User: The target is a PCRF domain-containing protein from Chloroflexota, with this sequence: MSSDDMLDQVQHYRSIVATYEQLRQEINKLLMKYGGGTENMPAEDLQRYRKLAHERDEIASEMRWLEQQLLDDDNEV

The starting design is an 81-residue minibinder: SLLEEIKEVLKSGDKSKIREVIEKLEKAVEKAEKNGGSENEIKALKFSIIILRAMIKYGASEENAKKLAKLFDEVIELLKQ

The two are predicted to dock like this:
Amino acid sequence: MSSDDMLDQVQHYRSIVATYEQLRQEINKLLMKYGGGTENMPAEDLQRYRKLAHERDEIASEMRWLEQQLLDDDNEV
Amino acid sequence: SLLEEIKEVLKSGDKSKIREVIEKLEKAVEKAEKNGGSENEIKALKFSIIILRAMIKYGASEENAKKLAKLFDEVIELLKQ
């Protein structure tokens, strides 16, 4: 892994963490508006919640992949 | 504290001390994962390892060391939210 590639990946990881935290905060705000769950959400907000949760899960998967690449010494070949 | 140790070794750039802190962080990650530590705590520990590894490899220049220290501060602040 070249030095420029590693710094770029660290900067990319920072942006992924920021996006993840934004999504988590938006999901929490939506949940707290309706008592901490989805049972009382109107259909419009339930659809938004499901979209946010999907986006959060996608970002979380990318974050785990980057962590694996950046923390794994055994990937040196 | 471990946070203070991380900040101190980022300033010094001493590779031997950086490696010692990485070992402590790796053990802290294992302990936090086993004991059900908070997701943000585990992310902060993992990112600290990532930054310190980059500091060993790229921190010889003052410019790169400053970039890495800034990235560390930014992520730690985000995870406190």

Where do they meet?

Model: All structures and outcomes here are computed predictions, not measurements. The binder's third and fourth helices lie against a largely helical site. Target M6, L7, V10, Y13, V17, L70 and L71 offer a hydrophobic surface, covered by binder residues including F47, I50 and Y58. Nearby, binder K46 forms a salt bridge with target E67, and binder E74 with target R14.

User: What does K46W/F47M do to the binder?

Model: It scores below the start, which remains the working design. The replacements remove the charge paired with target E67 and the ring resting on target V10 and Y13. Either loss could matter, but the variant cannot be placed reliably, so its contacts are unknown.

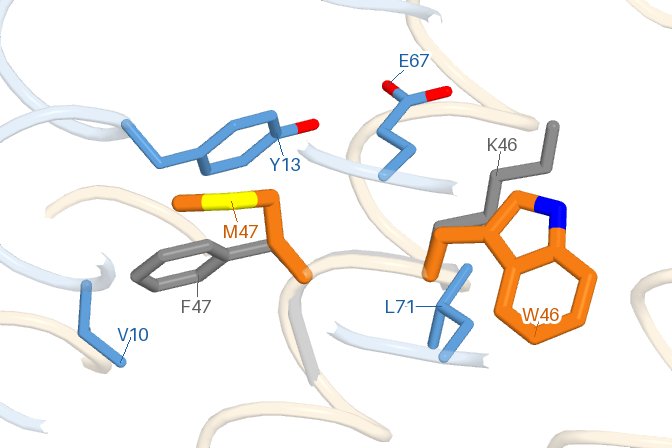
K46W/F47M laid onto the earlier pose near target V10, Y13, E67 and L71, with old side chains gray, new ones orange and target residues blue. The close-ups each come from a single predicted structure, whose polar contacts are dashed; the text goes by what most predictions agree on, which may be fewer bonds.

User: And K43R/V75L?

Model: This variant scores far above the start and becomes the working design. R43 keeps lysine's contact with target M63, reaches V17 and bridges to E67, while binder K46 loses that bridge. Where valine touches target R14, L75 also meets Y13 and V17. Broader packing may help, though neither replacement can be credited alone.

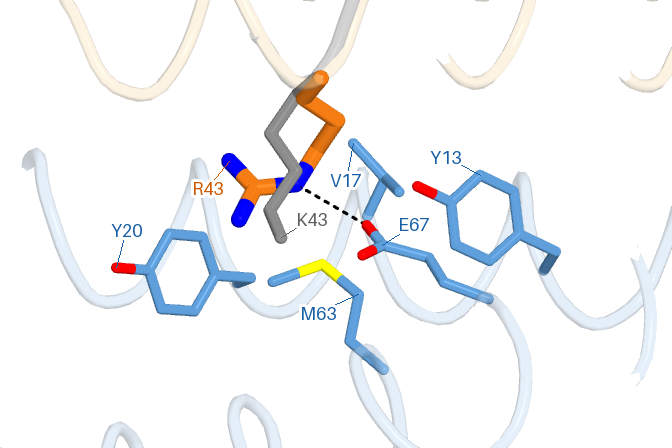
K43R beside target V17, Y20, M63 and E67.

User: What about K46E alone?

Model: It scores far below the working design. Position 46 still touches target L71, but now puts a negative charge beside target E67, and binder R43 loses its salt bridge there. Repulsion is the likely cause.

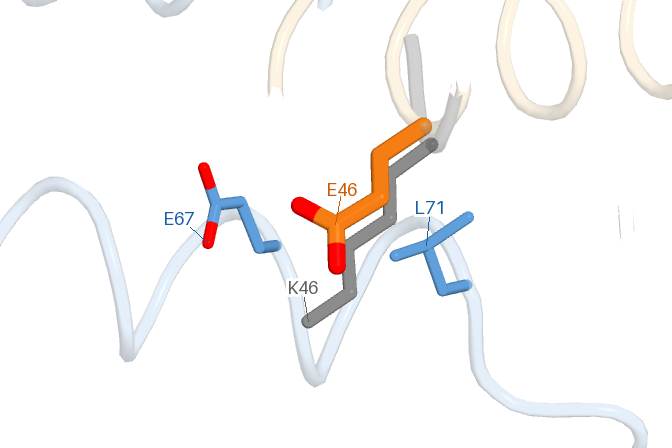
K46E with target E67 and L71.

User: How does I50V/Y58K/L75N fare?

Model: Far below the working design, with no dependable placement. Beforehand, I50 touches target L70 and L71, Y58 the target's N-terminal end, and L75 target Y13, R14 and V17. Smaller or more polar side chains plausibly weaken this packing.

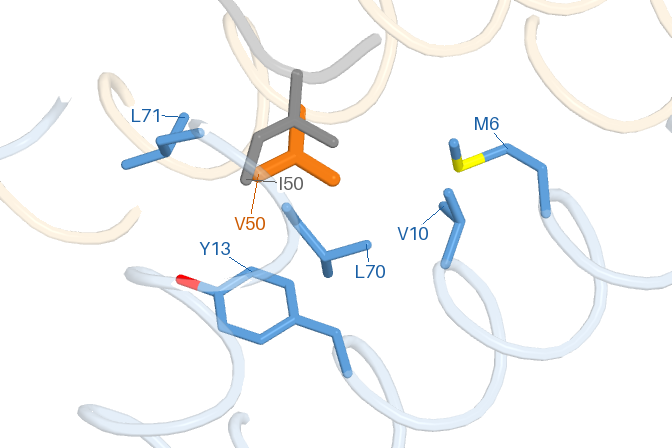
I50V among target M6, V10, Y13, L70 and L71.

User: What happens with K67L/L71I?

Model: It scores above the working design, and both replacements carry forward. Position 67 shifts from target L7 to Q11, while I71 keeps leucine's contacts with target V10, Q11 and R14. Binder Y58 gains target L7, but binder F47 loses target V10, so the contacts offer no clear explanation.

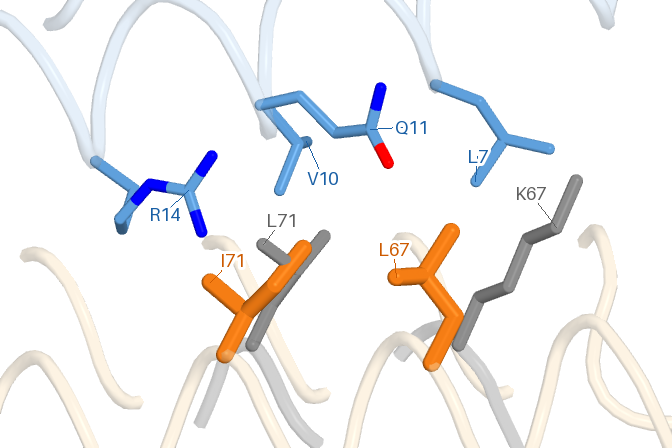
K67L/L71I facing target L7, V10, Q11 and R14.

User: And E74D/L78E?

Model: That pair scores far below the working design. The shorter D74 loses the salt bridge and only grazes target R14. E78 keeps leucine's contact with target A18 but not V17. A carboxylate probably suits that nonpolar patch poorly, though the two effects are not separated.

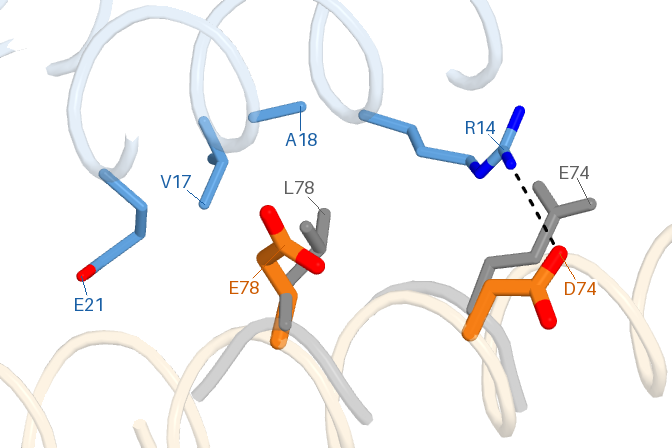
E74D/L78E near target R14, V17, A18 and E21.

User: What does N40Q/I50V/I56R give?

Model: A variant that scores below the working design. Q40 turns a marginal contact with target E21 into a hydrogen bond, V50 still meets target L70 and L71, and position 56 has no lasting contact either way. Valine may fill its space less well, but binder R53 and Y58 also lose contacts.

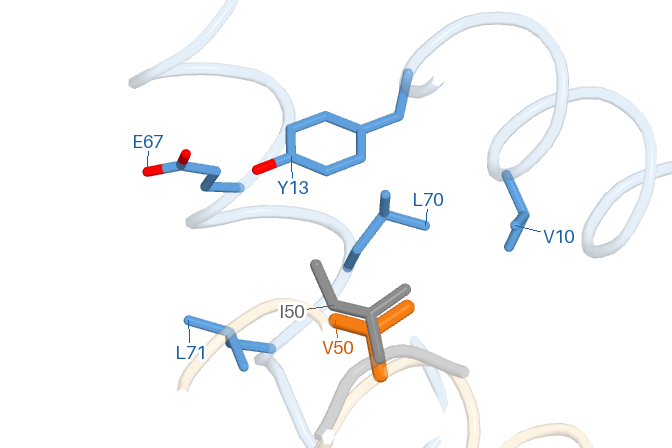
I50V with target V10, Y13, E67, L70 and L71.

User: How about K46R/N64K?

Model: It scores below the working design. R46 stays on target L71 and adds a salt bridge to E67. K64 sits against target L7, which asparagine only brushes, and bridges to D4. Binder R53 loses a hydrogen bond to the backbone of target D72, and binder I71 loses target Q11. New salt bridges evidently do not guarantee a gain.

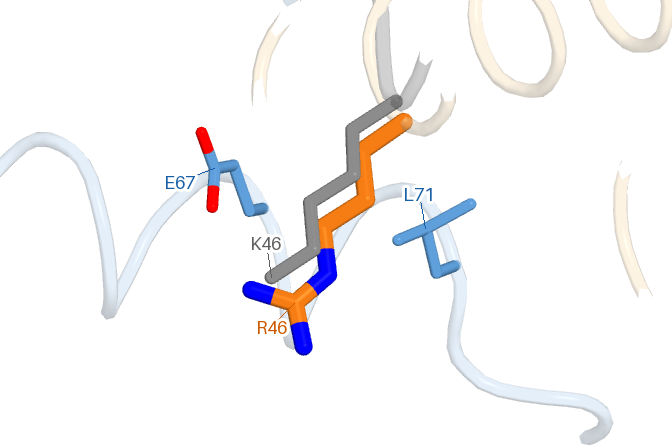
K46R next to target E67 and L71.

User: And K46R/K70E/L75V?

Model: This combination scores above the working design and takes its place. R46 again adds the bridge to target E67, position 70 has no steady contact before or after, and V75 covers target Y13, R14 and V17 as leucine does. Elsewhere, binder F47 and A54 gain packing against target V10 and M6. Since K46R also appears in a losing variant, its bridge alone does not explain the result.

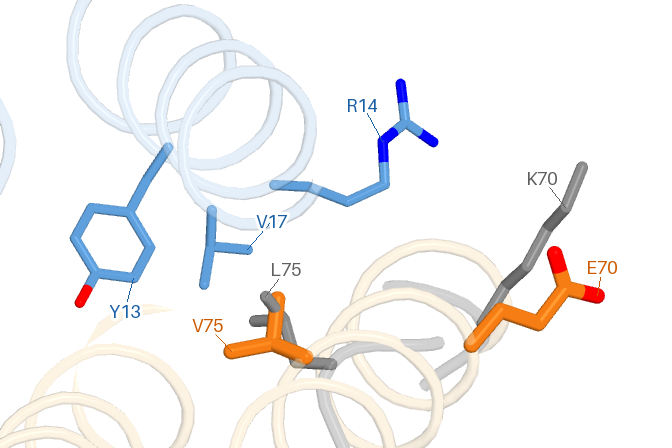
K70E/L75V with target Y13, R14 and V17.

User: What comes of R46Q/R53Q?

Model: It scores below the working design. Q46 gives up the salt bridge and hardly reaches target E67 or L71. Q53 hydrogen-bonds to target D74 in place of the L71 backbone. Removing positive charges beside this acidic stretch is probably unfavorable, even though binder R43 takes over the E67 bridge.

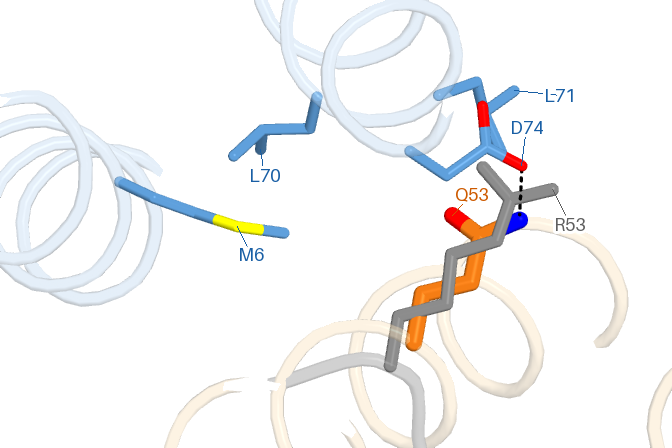
R53Q near target M6, L70, L71 and D74.

User: And E39Q/R46M/L68M?

Model: That variant scores far below the working design. Position 39 loses its faint contact with target Y20, and M68 meets target L7 as leucine does. M46 still lies against target E67 and L71 but cannot form a salt bridge, suggesting that packing alone does not substitute for arginine. Binder V75 also loses target Y13.

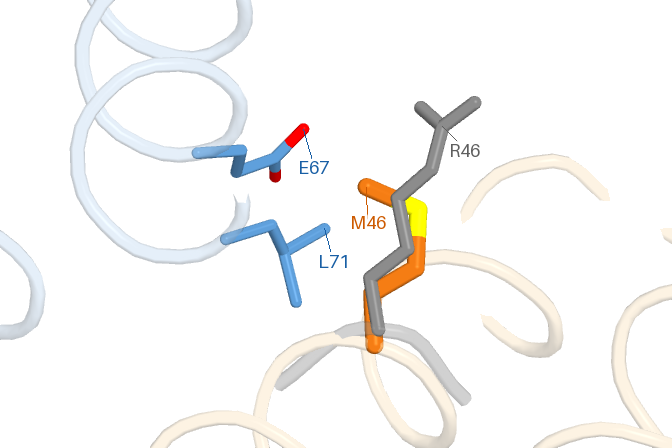
R46M against target E67 and L71.

User: Where does R43K/I50K land?

Model: Far below the working design. K43 trades target Y20 and M63 for a bridge to E67, which binder R46 loses. K50 bridges to target E76 and stays on L70, but gives up isoleucine's packing against E67 and L71. A charge amid this hydrophobic surface is likely costly.

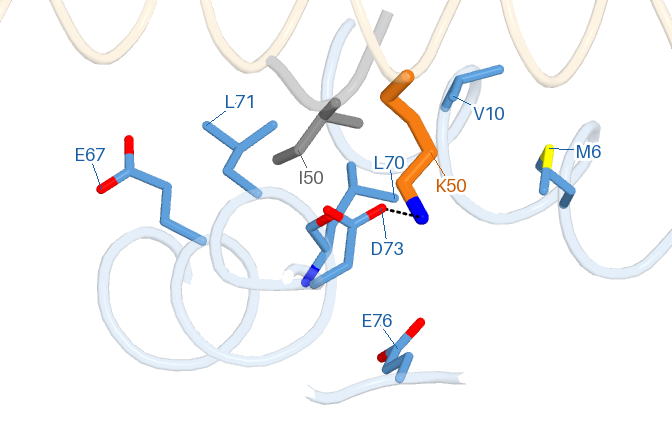
I50K among target E67, L70, L71, D73 and E76.

User: What about R43W/E74Y?

Model: It scores far below the working design, and its pose is too uncertain to read. R43 normally hydrogen-bonds to target Y20 and touches M63, while E74 rests on target R14. Bulky rings may not fit at one or both positions.

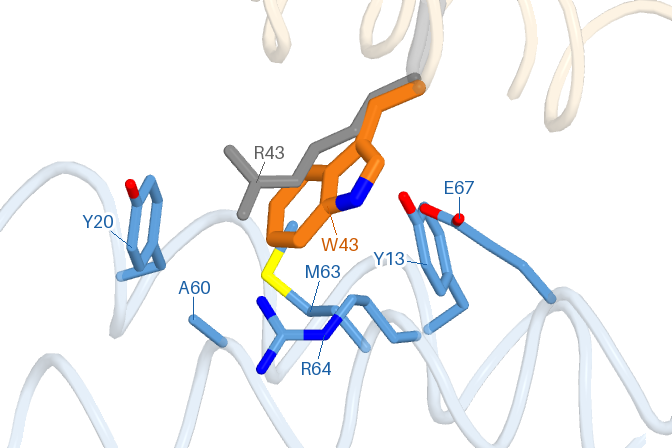
R43W laid onto the earlier pose near target Y20, M63, R64 and E67.

User: And I50M by itself?

Model: The variant scores far below the working design. M50 retains target E67, L70 and L71 and adds Y13, but binder V75 loses Y13 and binder L78 loses target V17. The longer, more flexible side chain may fit less well than branched isoleucine despite touching more.

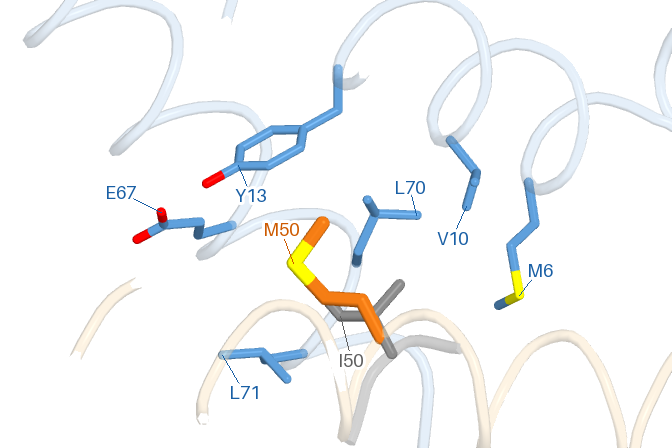
I50M with target Y13, E67, L70 and L71.

User: How does R43K/V75A do?

Model: It scores far below the working design. K43 still lies against target Y20 and M63 but lacks arginine's hydrogen bond to Y20. A75 loses valine's steady hold on target Y13, R14 and V17, presumably because it is too short. Both losses may contribute.

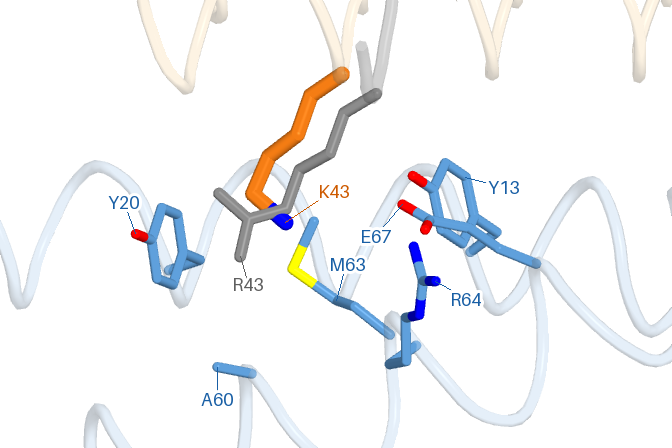
R43K beside target Y20, M63 and E67.

User: What about R46K/I50M?

Model: This pair scores far below the working design. K46 keeps target L71 but loses the E67 bridge, and M50 again adds target Y13 to isoleucine's contacts. I50M is already damaging alone, so lysine's share is unclear.

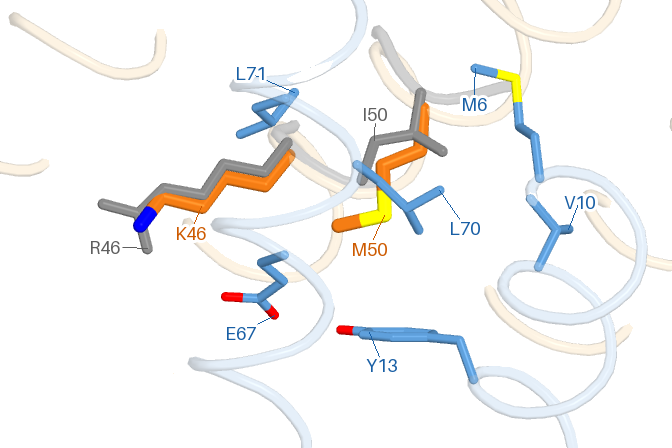
R46K/I50M near target Y13, E67, L70 and L71.

User: And E74G/V75I?

Model: It comes in far below the working design. G74 scarcely meets target R14, on which glutamate rests, and I75 keeps target Y13 and R14 but loses V17. Glycine may also destabilize the binder's helix, though the two replacements cannot be judged separately.

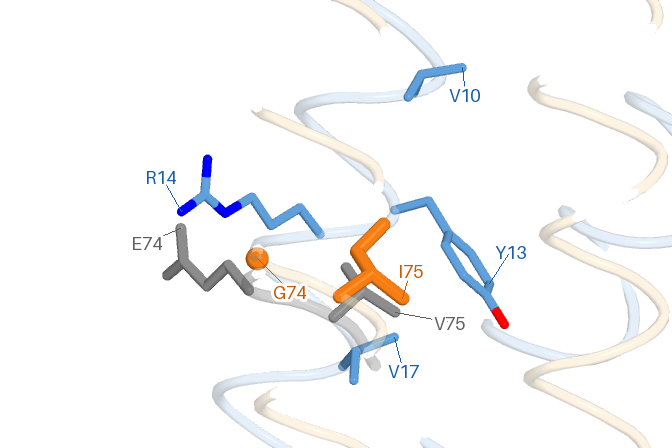
E74G/V75I facing target V10, Y13, R14 and V17.

User: What does E74A do?

Model: It scores above the working design and is carried forward. Alanine touches target R14, as does the glutamate, which by this stage forms no salt bridge there. Alanine's strong helix preference may help while preserving that contact. Farther away, binder E33 gains a bridge to target R64, and binder R46 and Y58 gain hydrogen bonds to target Q68 and the M1 backbone.

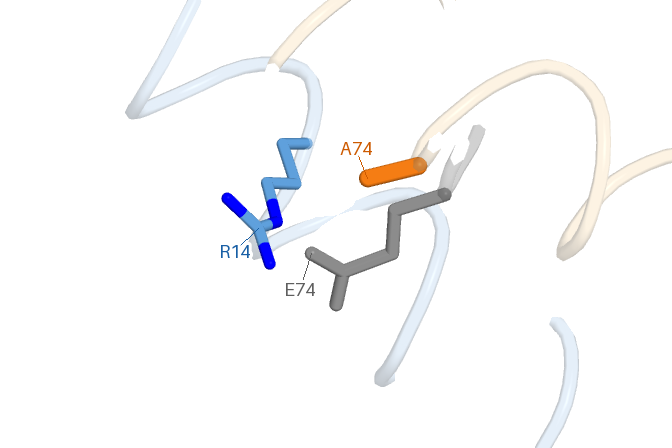
E74A against target R14.

User: And E33W/R46E?

Model: That scores far below the working design. W33 loses the bridge to target R64 and finds no stable partner. E46 keeps target L71 but loses the bonds to E67 and Q68, placing like charges together at E67. This echoes K46E and again suggests repulsion.

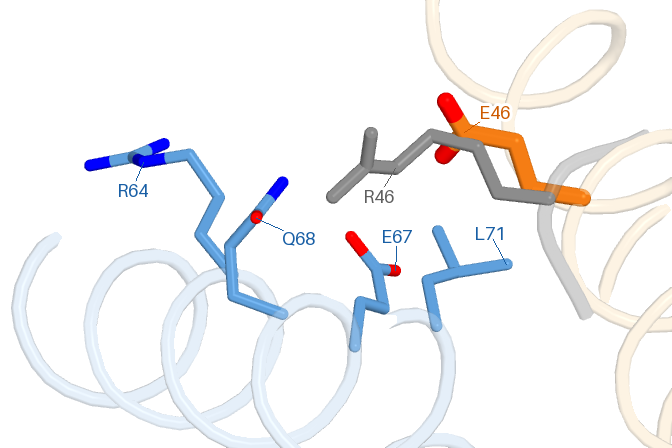
R46E with target R64, E67, Q68 and L71.

User: Which design is best overall?

Model: The one carrying K43R/K46R/K67L/K70E/L71I/E74A, with position 75 back at valine. It scores far above the start and has a confidently predicted interface. Its sequence is: SLLEEIKEVLKSGDKSKIREVIEKLEKAVEKAEKNGGSENEIRALRFSIIILRAMIKYGASEENAKLLAEIFDAVIELLKQ

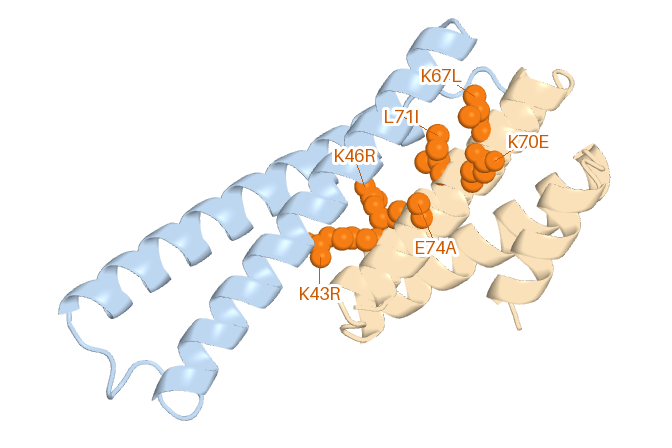
The final complex, with the target pale blue, the binder pale orange and side chains that differ from the start as orange spheres.

User: What does this target want from a binder?

Model: The predictions favor a closely fitted hydrophobic face. On the binder's third helix, F47 covers target V10 and Y13, I50 meets target L70 and L71, and Y58 lies along the target's N-terminal end. On the fourth, L67, L68 and I71 cover target L7, V10 and Q11, and L78 covers target V17 and A18. Isoleucine is preferred at binder position 50, where even methionine fares badly, and valine or leucine at 75.

Around that face, they favor arginine at binder positions 43 and 46, toward target Y20 and E67, although both arrive alongside other replacements. Alanine is enough at 74. The clearest things to avoid are an acid at 46 and methionine at 50. Combined replacements also argue, less directly, against charge at 50 or 78, a tiny or polar residue at 75, glycine at 74, and large aromatic rings at 43, 46 or 74.